The target is a winged helix-turn-helix domain-containing protein from Gammaproteobacteria.

Target sequence: MNRKHLSNASANAQRKRLLEALKSLGAVNTLYARDRLNIMAPAPRVKELREQGHLIHTDRISITDQNGFLHRNVARYVLIQLAGEKTEK

Starting nanobody, numbered sequentially along the chain: QVQLQESGGGLVAAGGSLRLSCAASGNTSGLVAMGWYRQAPGKERELVASITNDGSTNYADSVKGRFTISRDNAKNTVYLAMASLKPEDTAVYYCAAYVIRILDAGGVKAKVNNYWGQGTQVTVSS

This is the structural model for those sequences.
């Protein structure tokens, strides 16, 4: 049974898309992750990125979508620093 | 805009403990995370531990189980409790603070500015 390996490959692809969006935008919310990145559950992916050493902040925001509907308590993930990024003082 | 004051470094015997403190002052609006880095002589600066305002933590593998990061948000102060210290932990420890700036009305784009302290020496004798 290869179900575990298929899940890891799918999660790996999701992590790559999520990290690239975080690098490009600085922040990604759950609605964006679902609608634009095809990531239905970004929280486990963010946990995995943190385990890889990326410093990511989570807060909650309200967003009015393009149809005028208000979404409350939407998680926003903010990339603070990439794993292994060197900083000079 | 943000100034960081570290304290608590010093000389300690192997197996011992120290507690580092770092207080952020100035314009702390948008402060979302603080952390500790260390740099040993001849080595590159490395992350030790970080903590976000929402309480999420990250630790370097080499310190897991021995070091604990914590925060007092009312004082904008972060702490690093270091236990079971080893000679390999000898380094200058630097406090870091991360301040978010939201770049768009929807809150989707953000930029993070980093601020650093002057460092505090930790020396672990064998």
């Amino acid at each position: 049974m290869n179900r575990k390996h298929l899940s890891n490959a799918s999660a790996n692809a999701q992590r790559k898309r999520l990290l690239e969006a975080l690098k490009s935008l600085g922040a990604v919310n759950t609605l964006y992750a679902r609608d634009r990145l095809n990531i239905m559950a970004p929280a486990p992916r963010v946990k995995e990125l943190r385990e890889q050493g990326h410093l990511i902040h989570t807060d909650r925001i309200s967003i009015t979508d393009q149809n005028g509907f208000l979404h409350r308590n939407v998680a926003r993930y903010v990339l603070i620093q990439l794993a292994g990024e060197k900083t000079e003082k | 805009q943000v100034q960081l004051q570290e304290s608590g470094g010093g000389l300690v015997a192997a197996g011992g403990s120290l507690r580092l403190s770092c207080a952020a002052s100035g314009n702390t609006s948008g402060l979302v995370a603080m952390g500790w880095y260390r740099q040993a002589p001849g080595k590159e600066r490395e992350l030790v531990a970080s903590i976000t305002n929402d309480g999420s933590t990250n630790y370097a593998d080499s310190v897991k189980g021995r070091f604990t990061i914590s925060r007092d948000n009312a004082k904008n102060t972060v702490y690093l409790a270091m236990a079971s210290l080893k000679p390999e932990d000898t380094a200058v420890y630097y406090c870091a603070a991360y301040v978010i700036r939201i770049l768009d009305a929807g809150g989707v784009k953000a930029k993070v500015n980093n601020y650093w302290g002057q460092g505090t020496q930790v020396t672990v004798s064998s």

All structures and outcomes here come from a computational model, and real binding may differ.

## Candidate 1

With A33K, S50D and G106F, the nanobody is predicted to bind worse than the starting design. Originally, A33 grazes target I80, S50 rests against target L55, and G106 has no lasting contact. Charges beside those hydrophobic residues may be costly, but the model cannot place this candidate reliably, so the cause is uncertain.

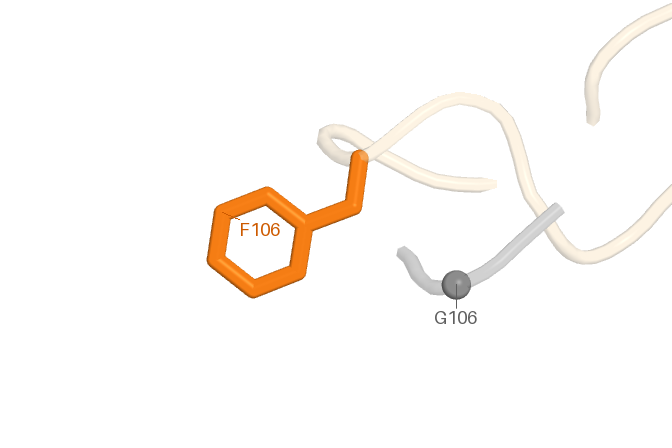
G106F overlaid on the earlier pose, with the old residue gray, the new one orange, and no target residue (otherwise blue) near enough to draw. Dashes in these pictures mark polar contacts in a single prediction; the description keeps to bonds found in a majority of the models.

## Candidate 2

V32Y, Y98M and G107Y together decrease predicted affinity. All replace interface residues: V32 touches target H57 and I80, Y98 lies against target I80 and hydrogen bonds to Q81, and the G107 backbone bonds to target R76. No dependable pose emerges to show which loss matters.

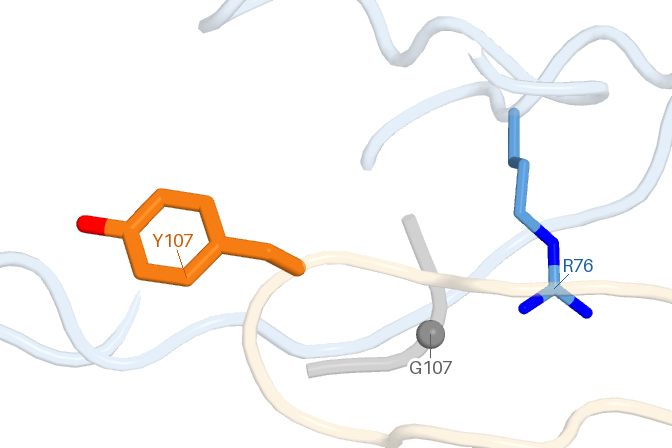
G107Y overlaid on the earlier pose, with target R76.

## Candidate 3

N58D, in CDR2, is disfavored by the calculation. The asparagine only brushes target G53, and the aspartate variant has no trustworthy pose, so contacts do not explain the result.

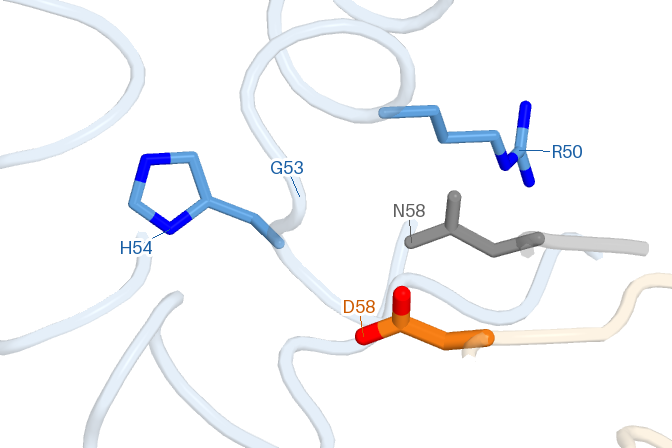
N58D with target R50, G53 and H54.

## Candidate 4

N58K is predicted to bind much better and becomes the running best. Where asparagine hardly reached the target, lysine lies along target L55, Q81 and A83 and hydrogen bonds to the backbone of E85. Its shape plausibly suits this site, with a long hydrocarbon stem for packing and an amine at the tip for a backbone oxygen.

Other contacts change too. Binder L47 now packs against target Q81 and forms a backbone hydrogen bond with K86, while binder S50 bonds to Q81. The nanobody gives up the G107 bond to target R76, along with packing by its V112 and W116.

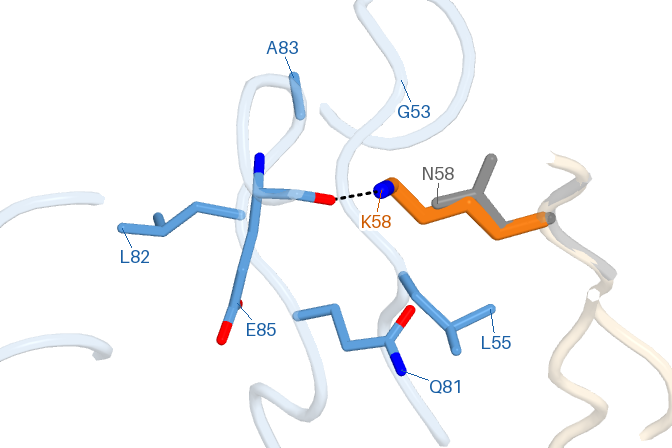
N58K with target L55, Q81, A83 and E85, the old binder overlaid on the new pose.

## Candidate 5

Predicted affinity decreases with S50N, in CDR2. Asparagine keeps serine's hydrogen bond to target Q81 and adds packing against L55, but binder Y98 loses its own bond to Q81. The larger side chain may disturb the arrangement around this shared partner.

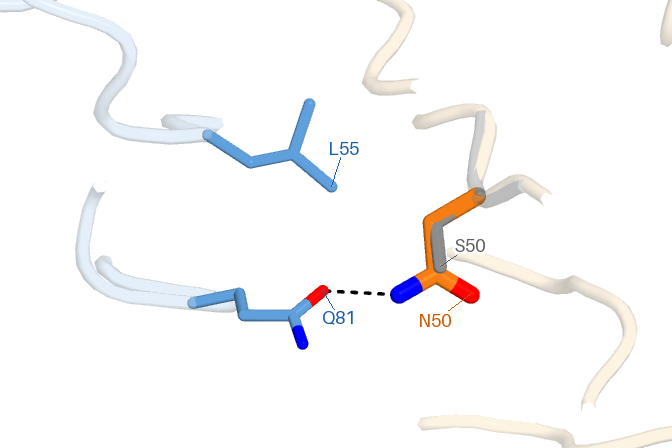
S50N with target L55 and Q81.

## Candidate 6

V32R, in CDR1, is predicted to strongly destabilize the complex. Arginine retains valine's contact with target H57 and forms a salt bridge with D59, but also approaches the positively charged target R76. Meanwhile, binder L47 and S50 lose their contacts with target Q81, and L47 its backbone bond to K86. Repulsion and these losses seem to outweigh the salt bridge.

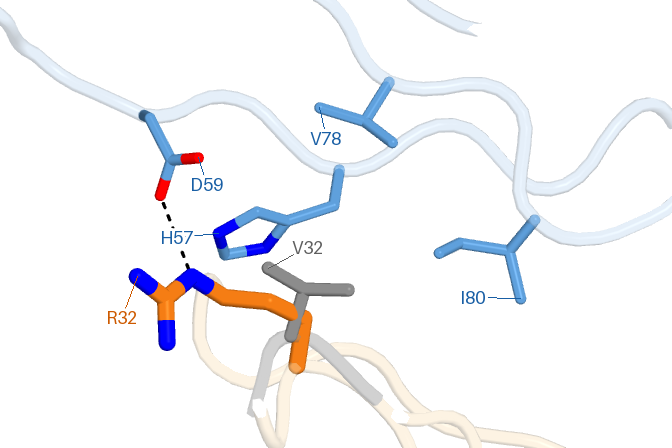
V32R with target H57, D59, V78 and I80.

## Candidate 7

The calculation heavily disfavors T52M, in CDR2. Threonine sits against target L55 and H57, whereas methionine contacts H57 and I80. The nanobody shifts, separating binder A33 from target I80 and binder L47 from target Q81 and K86. The longer side chain probably does not fit the previous pose.

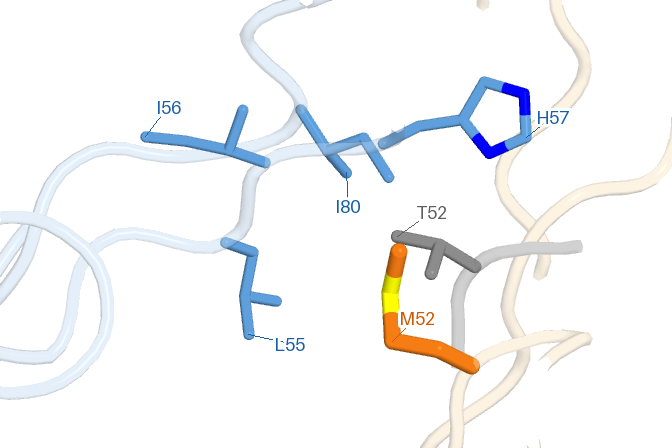
T52M with target L55, H57 and I80.

## Candidate 8

S56I, in CDR2, leaves predicted affinity about the same, so the running best stands. Serine's hydrogen bond to target R50 gives way to isoleucine packing against R50 and L55. This could be an even trade, or neither interaction may matter much.

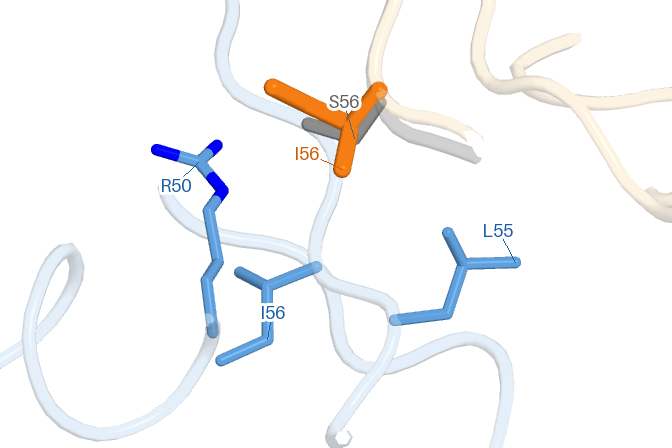
S56I with target R50, L55 and I56.

## Candidate 9

S56A is also predicted to bind about as well as the running best, and is not kept. Alanine loses the hydrogen bond and only skims target R50, L55 and I56. With little to compensate for it, the serine's bond appears dispensable.

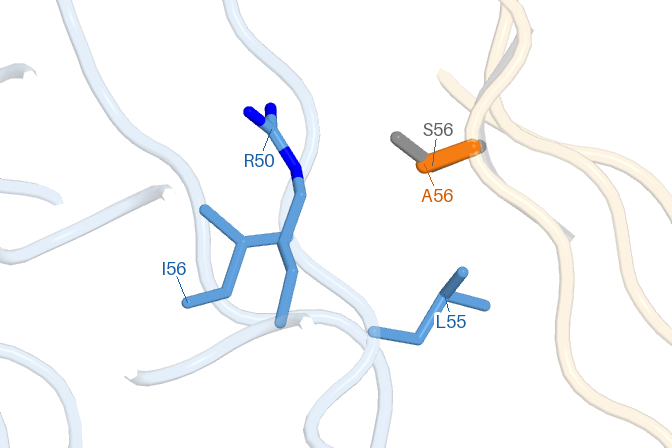
S56A with target R50, L55 and I56.

## Candidate 10

Combining A33D, I102Y and V108Y sharply decreases predicted affinity. D33 loses alanine's packing against target I80. In CDR3, Y102 turns a glancing contact with target R76 into hydrogen bonds to D59 and R76 and packing on R76 and V78. Y108 keeps valine's contact with target Y32 but exchanges L25 for I63.

The pose moves, however, and binder L47 and S50 again let go of target Q81. New local bonds need not improve the whole interface, though no single substitution can be blamed here.

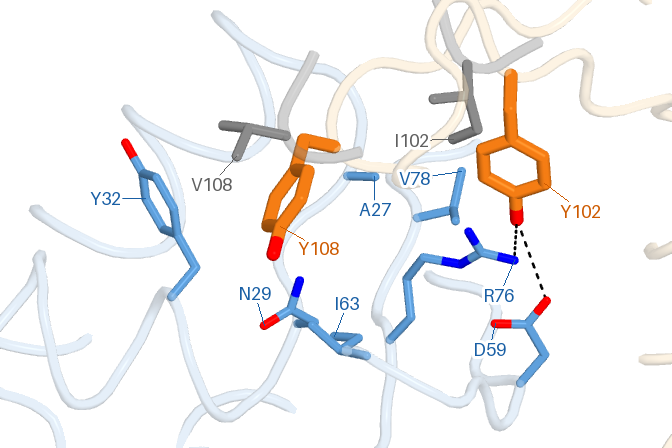
V108Y and I102Y with target Y32, D59, I63, R76 and V78.

## Candidate 11

The nanobody carrying T52I, I100L and A110V is predicted to bind much worse. I52 touches target L55 and H57, as threonine did. L100 keeps target V78 but loses R76. V110 preserves alanine's backbone hydrogen bond with target L25 and adds packing on G26 and A27.

These local changes look mild, yet binder A33 leaves target I80 and binder L47 leaves target Q81 and K86. Since T52M caused the same losses, extra bulk at position 52 is a reasonable suspect.

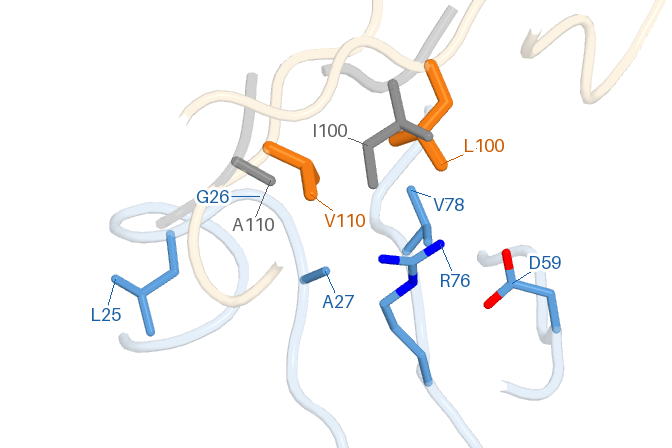
A110V and I100L with target L25, G26, A27, R76 and V78.

## Candidate 12

A33G, S50M and I100S are predicted to destabilize the complex considerably. G33 and S100 are smaller than the residues they replace and retain only faint contact with target I80 and V78, respectively. M50 packs against target L55 but lacks serine's hydrogen bond to Q81. Binder Y98 also loses its bond to Q81, and L47 its contacts with target Q81 and K86. Thinner packing and lost polar contacts may both contribute.

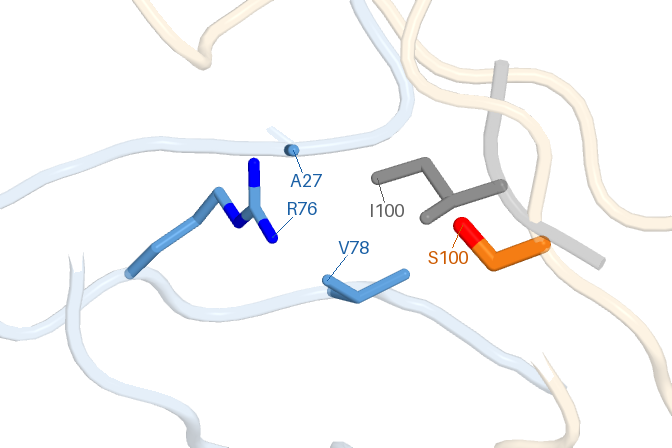
I100S with target A27, R76 and V78.

## Candidate 13

Predicted affinity falls steeply with K58Y. Tyrosine packs only against target G53, abandoning lysine's contacts with L55, Q81, A83 and E85. The pose shifts, and the binder L47 and S50 contacts that arrived with lysine disappear. A rigid ring apparently cannot stand in for a flexible chain ending in an amine.

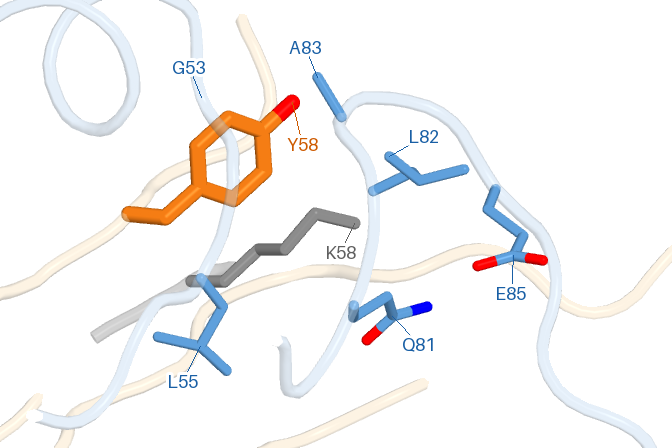
K58Y with target G53, L55, Q81, A83 and E85.

## Candidate 14

I100L, K109V and A110V, all in CDR3, are favored by the calculation and join K58 in the new running best. L100 maintains isoleucine's packing against target R76 and V78. V109 settles against target L25, which lysine only grazed. V110 keeps the backbone bond to L25 while adding contact with target G26 and A27.

Closer hydrophobic packing around L25 is a plausible explanation, although the substitutions are not tested separately. Candidate 11 also had I100L and A110V, so the difference between the two lies in T52I, K109V or both.

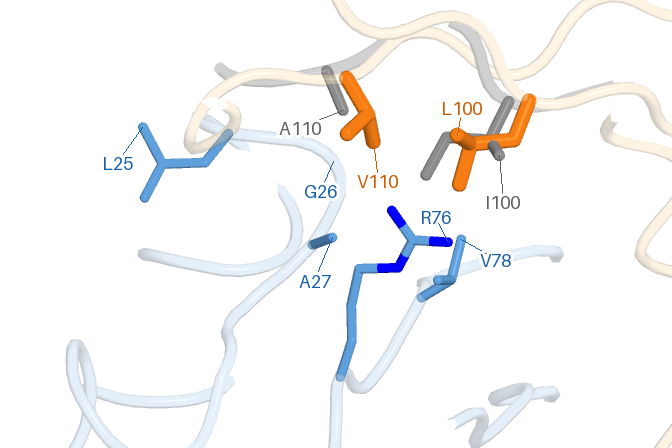
A110V and I100L with target L25, G26, A27, R76 and V78.

## Candidate 15

With D54K, V108I and N114P, the nanobody is predicted to bind far worse. D54, in CDR2, forms a salt bridge with target R50 and hydrogen bonds to H57 and the T58 backbone, while lysine finds no stable partner. I108 keeps target Y32 but loses L25, and P114 packs against target E88, which asparagine scarcely reached. Binder L47, S56 and K58 also lose contacts. Reversing the charge beside target R50 is the likeliest cause, but it is not isolated.

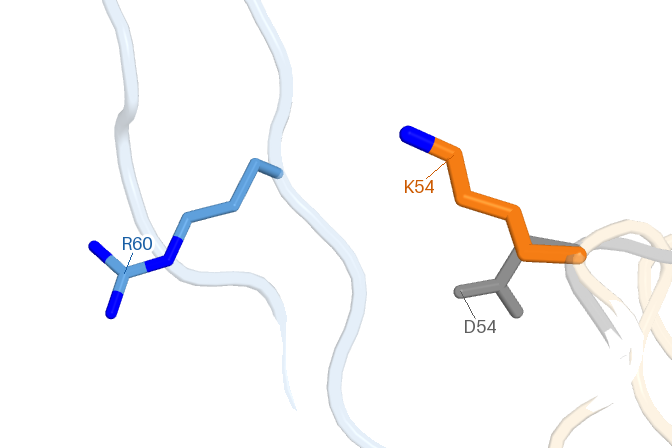
D54K with target R60, the old binder overlaid on the new pose.

## Candidate 16

The calculation disfavors L100V, V109T and V110L. The shorter V100 loses target R76 and hardly reaches V78. T109 still contacts target L25, though with a more polar side chain. L110 keeps valine's contacts and extends to target R76. That extra reach may not make up for looser packing at position 100.

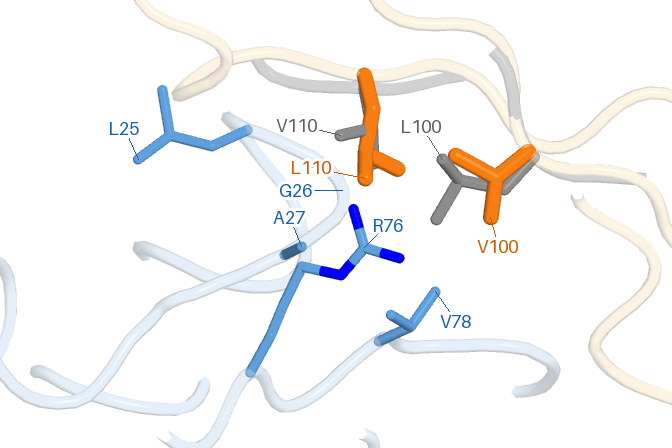
V110L and L100V with target L25, G26, A27, R76 and V78.

## Candidate 17

L100W is predicted to greatly destabilize the complex. Tryptophan contacts target R76 and V78 just as leucine does, and the losses appear elsewhere: binder L47 stops packing against target K86, and binder K58 against Q81 and A83. The bulky ring may alter how the rest of the nanobody sits.

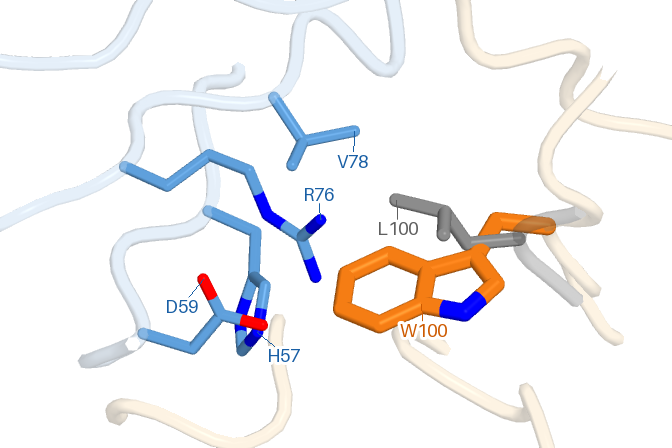
L100W with target H57, D59, R76 and V78.

## Candidate 18

V110G makes no appreciable difference to predicted affinity and is not carried forward. Glycine loses the packing against target G26 and A27 but keeps the backbone bond to L25. Binder L100 picks up target A27, and binder D54 gains a backbone bond to target H57. Valine's side chain therefore seems dispensable, perhaps because these contacts compensate.

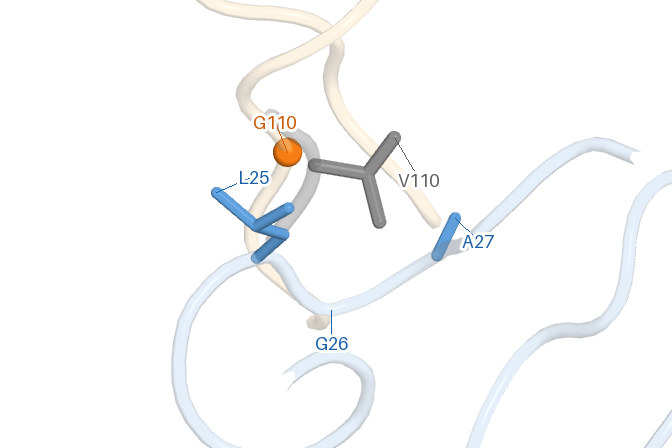
V110G with target L25, G26 and A27.

## What the target wants

Candidate 14 is the best design overall, carrying N58K, I100L, K109V and A110V. It is predicted to bind much better than the starting nanobody, and its interface is modelled with confidence.

Final sequence: QVQLQESGGGLVAAGGSLRLSCAASGNTSGLVAMGWYRQAPGKERELVASITNDGSTKYADSVKGRFTISRDNAKNTVYLAMASLKPEDTAVYYCAAYVLRILDAGGVVVKVNNYWGQGTQVTVSS

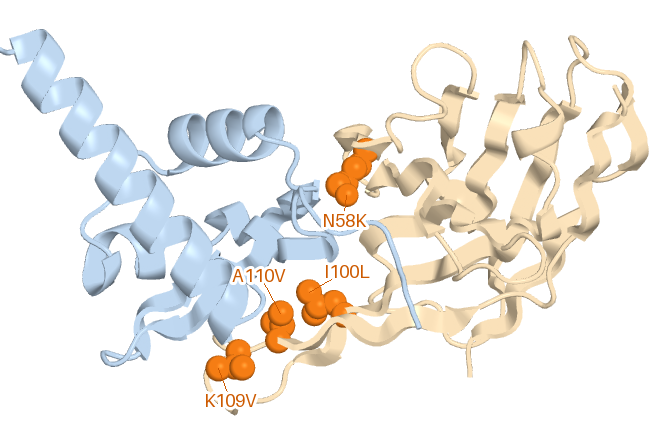
The final complex, with the target pale blue, the binder pale orange and the substituted side chains as orange spheres.

Most clearly, the predictions favor lysine at binder position 58, lying across target L55, Q81 and A83 and bonding to the backbone of L82 and E85. Asparagine, aspartate and tyrosine all fare worse. Around it, binder Y37, S50 and Y98 hydrogen bond to target Q81, while L47 packs there and pairs with the K86 backbone. Every large predicted drop disrupts part of this network.

Along target L55, H57 and I80, the predictions favor compact binder residues: V32, A33, S50 and T52. They also support keeping the acidic D54 facing target R50, although the evidence for A33 and D54 comes only from combined substitutions. In CDR3, they favor a medium-sized aliphatic residue at 100 against target R76 and V78, and probably valines at 108 and 109 against target L25. Binder position 110 bonds through its backbone and tolerates glycine, while position 56 accepts serine, alanine or isoleucine.

The calculations argue against arginine at binder position 32, larger side chains at 50 and 52, tryptophan at 100, and any new contact gained at the expense of the network around target Q81.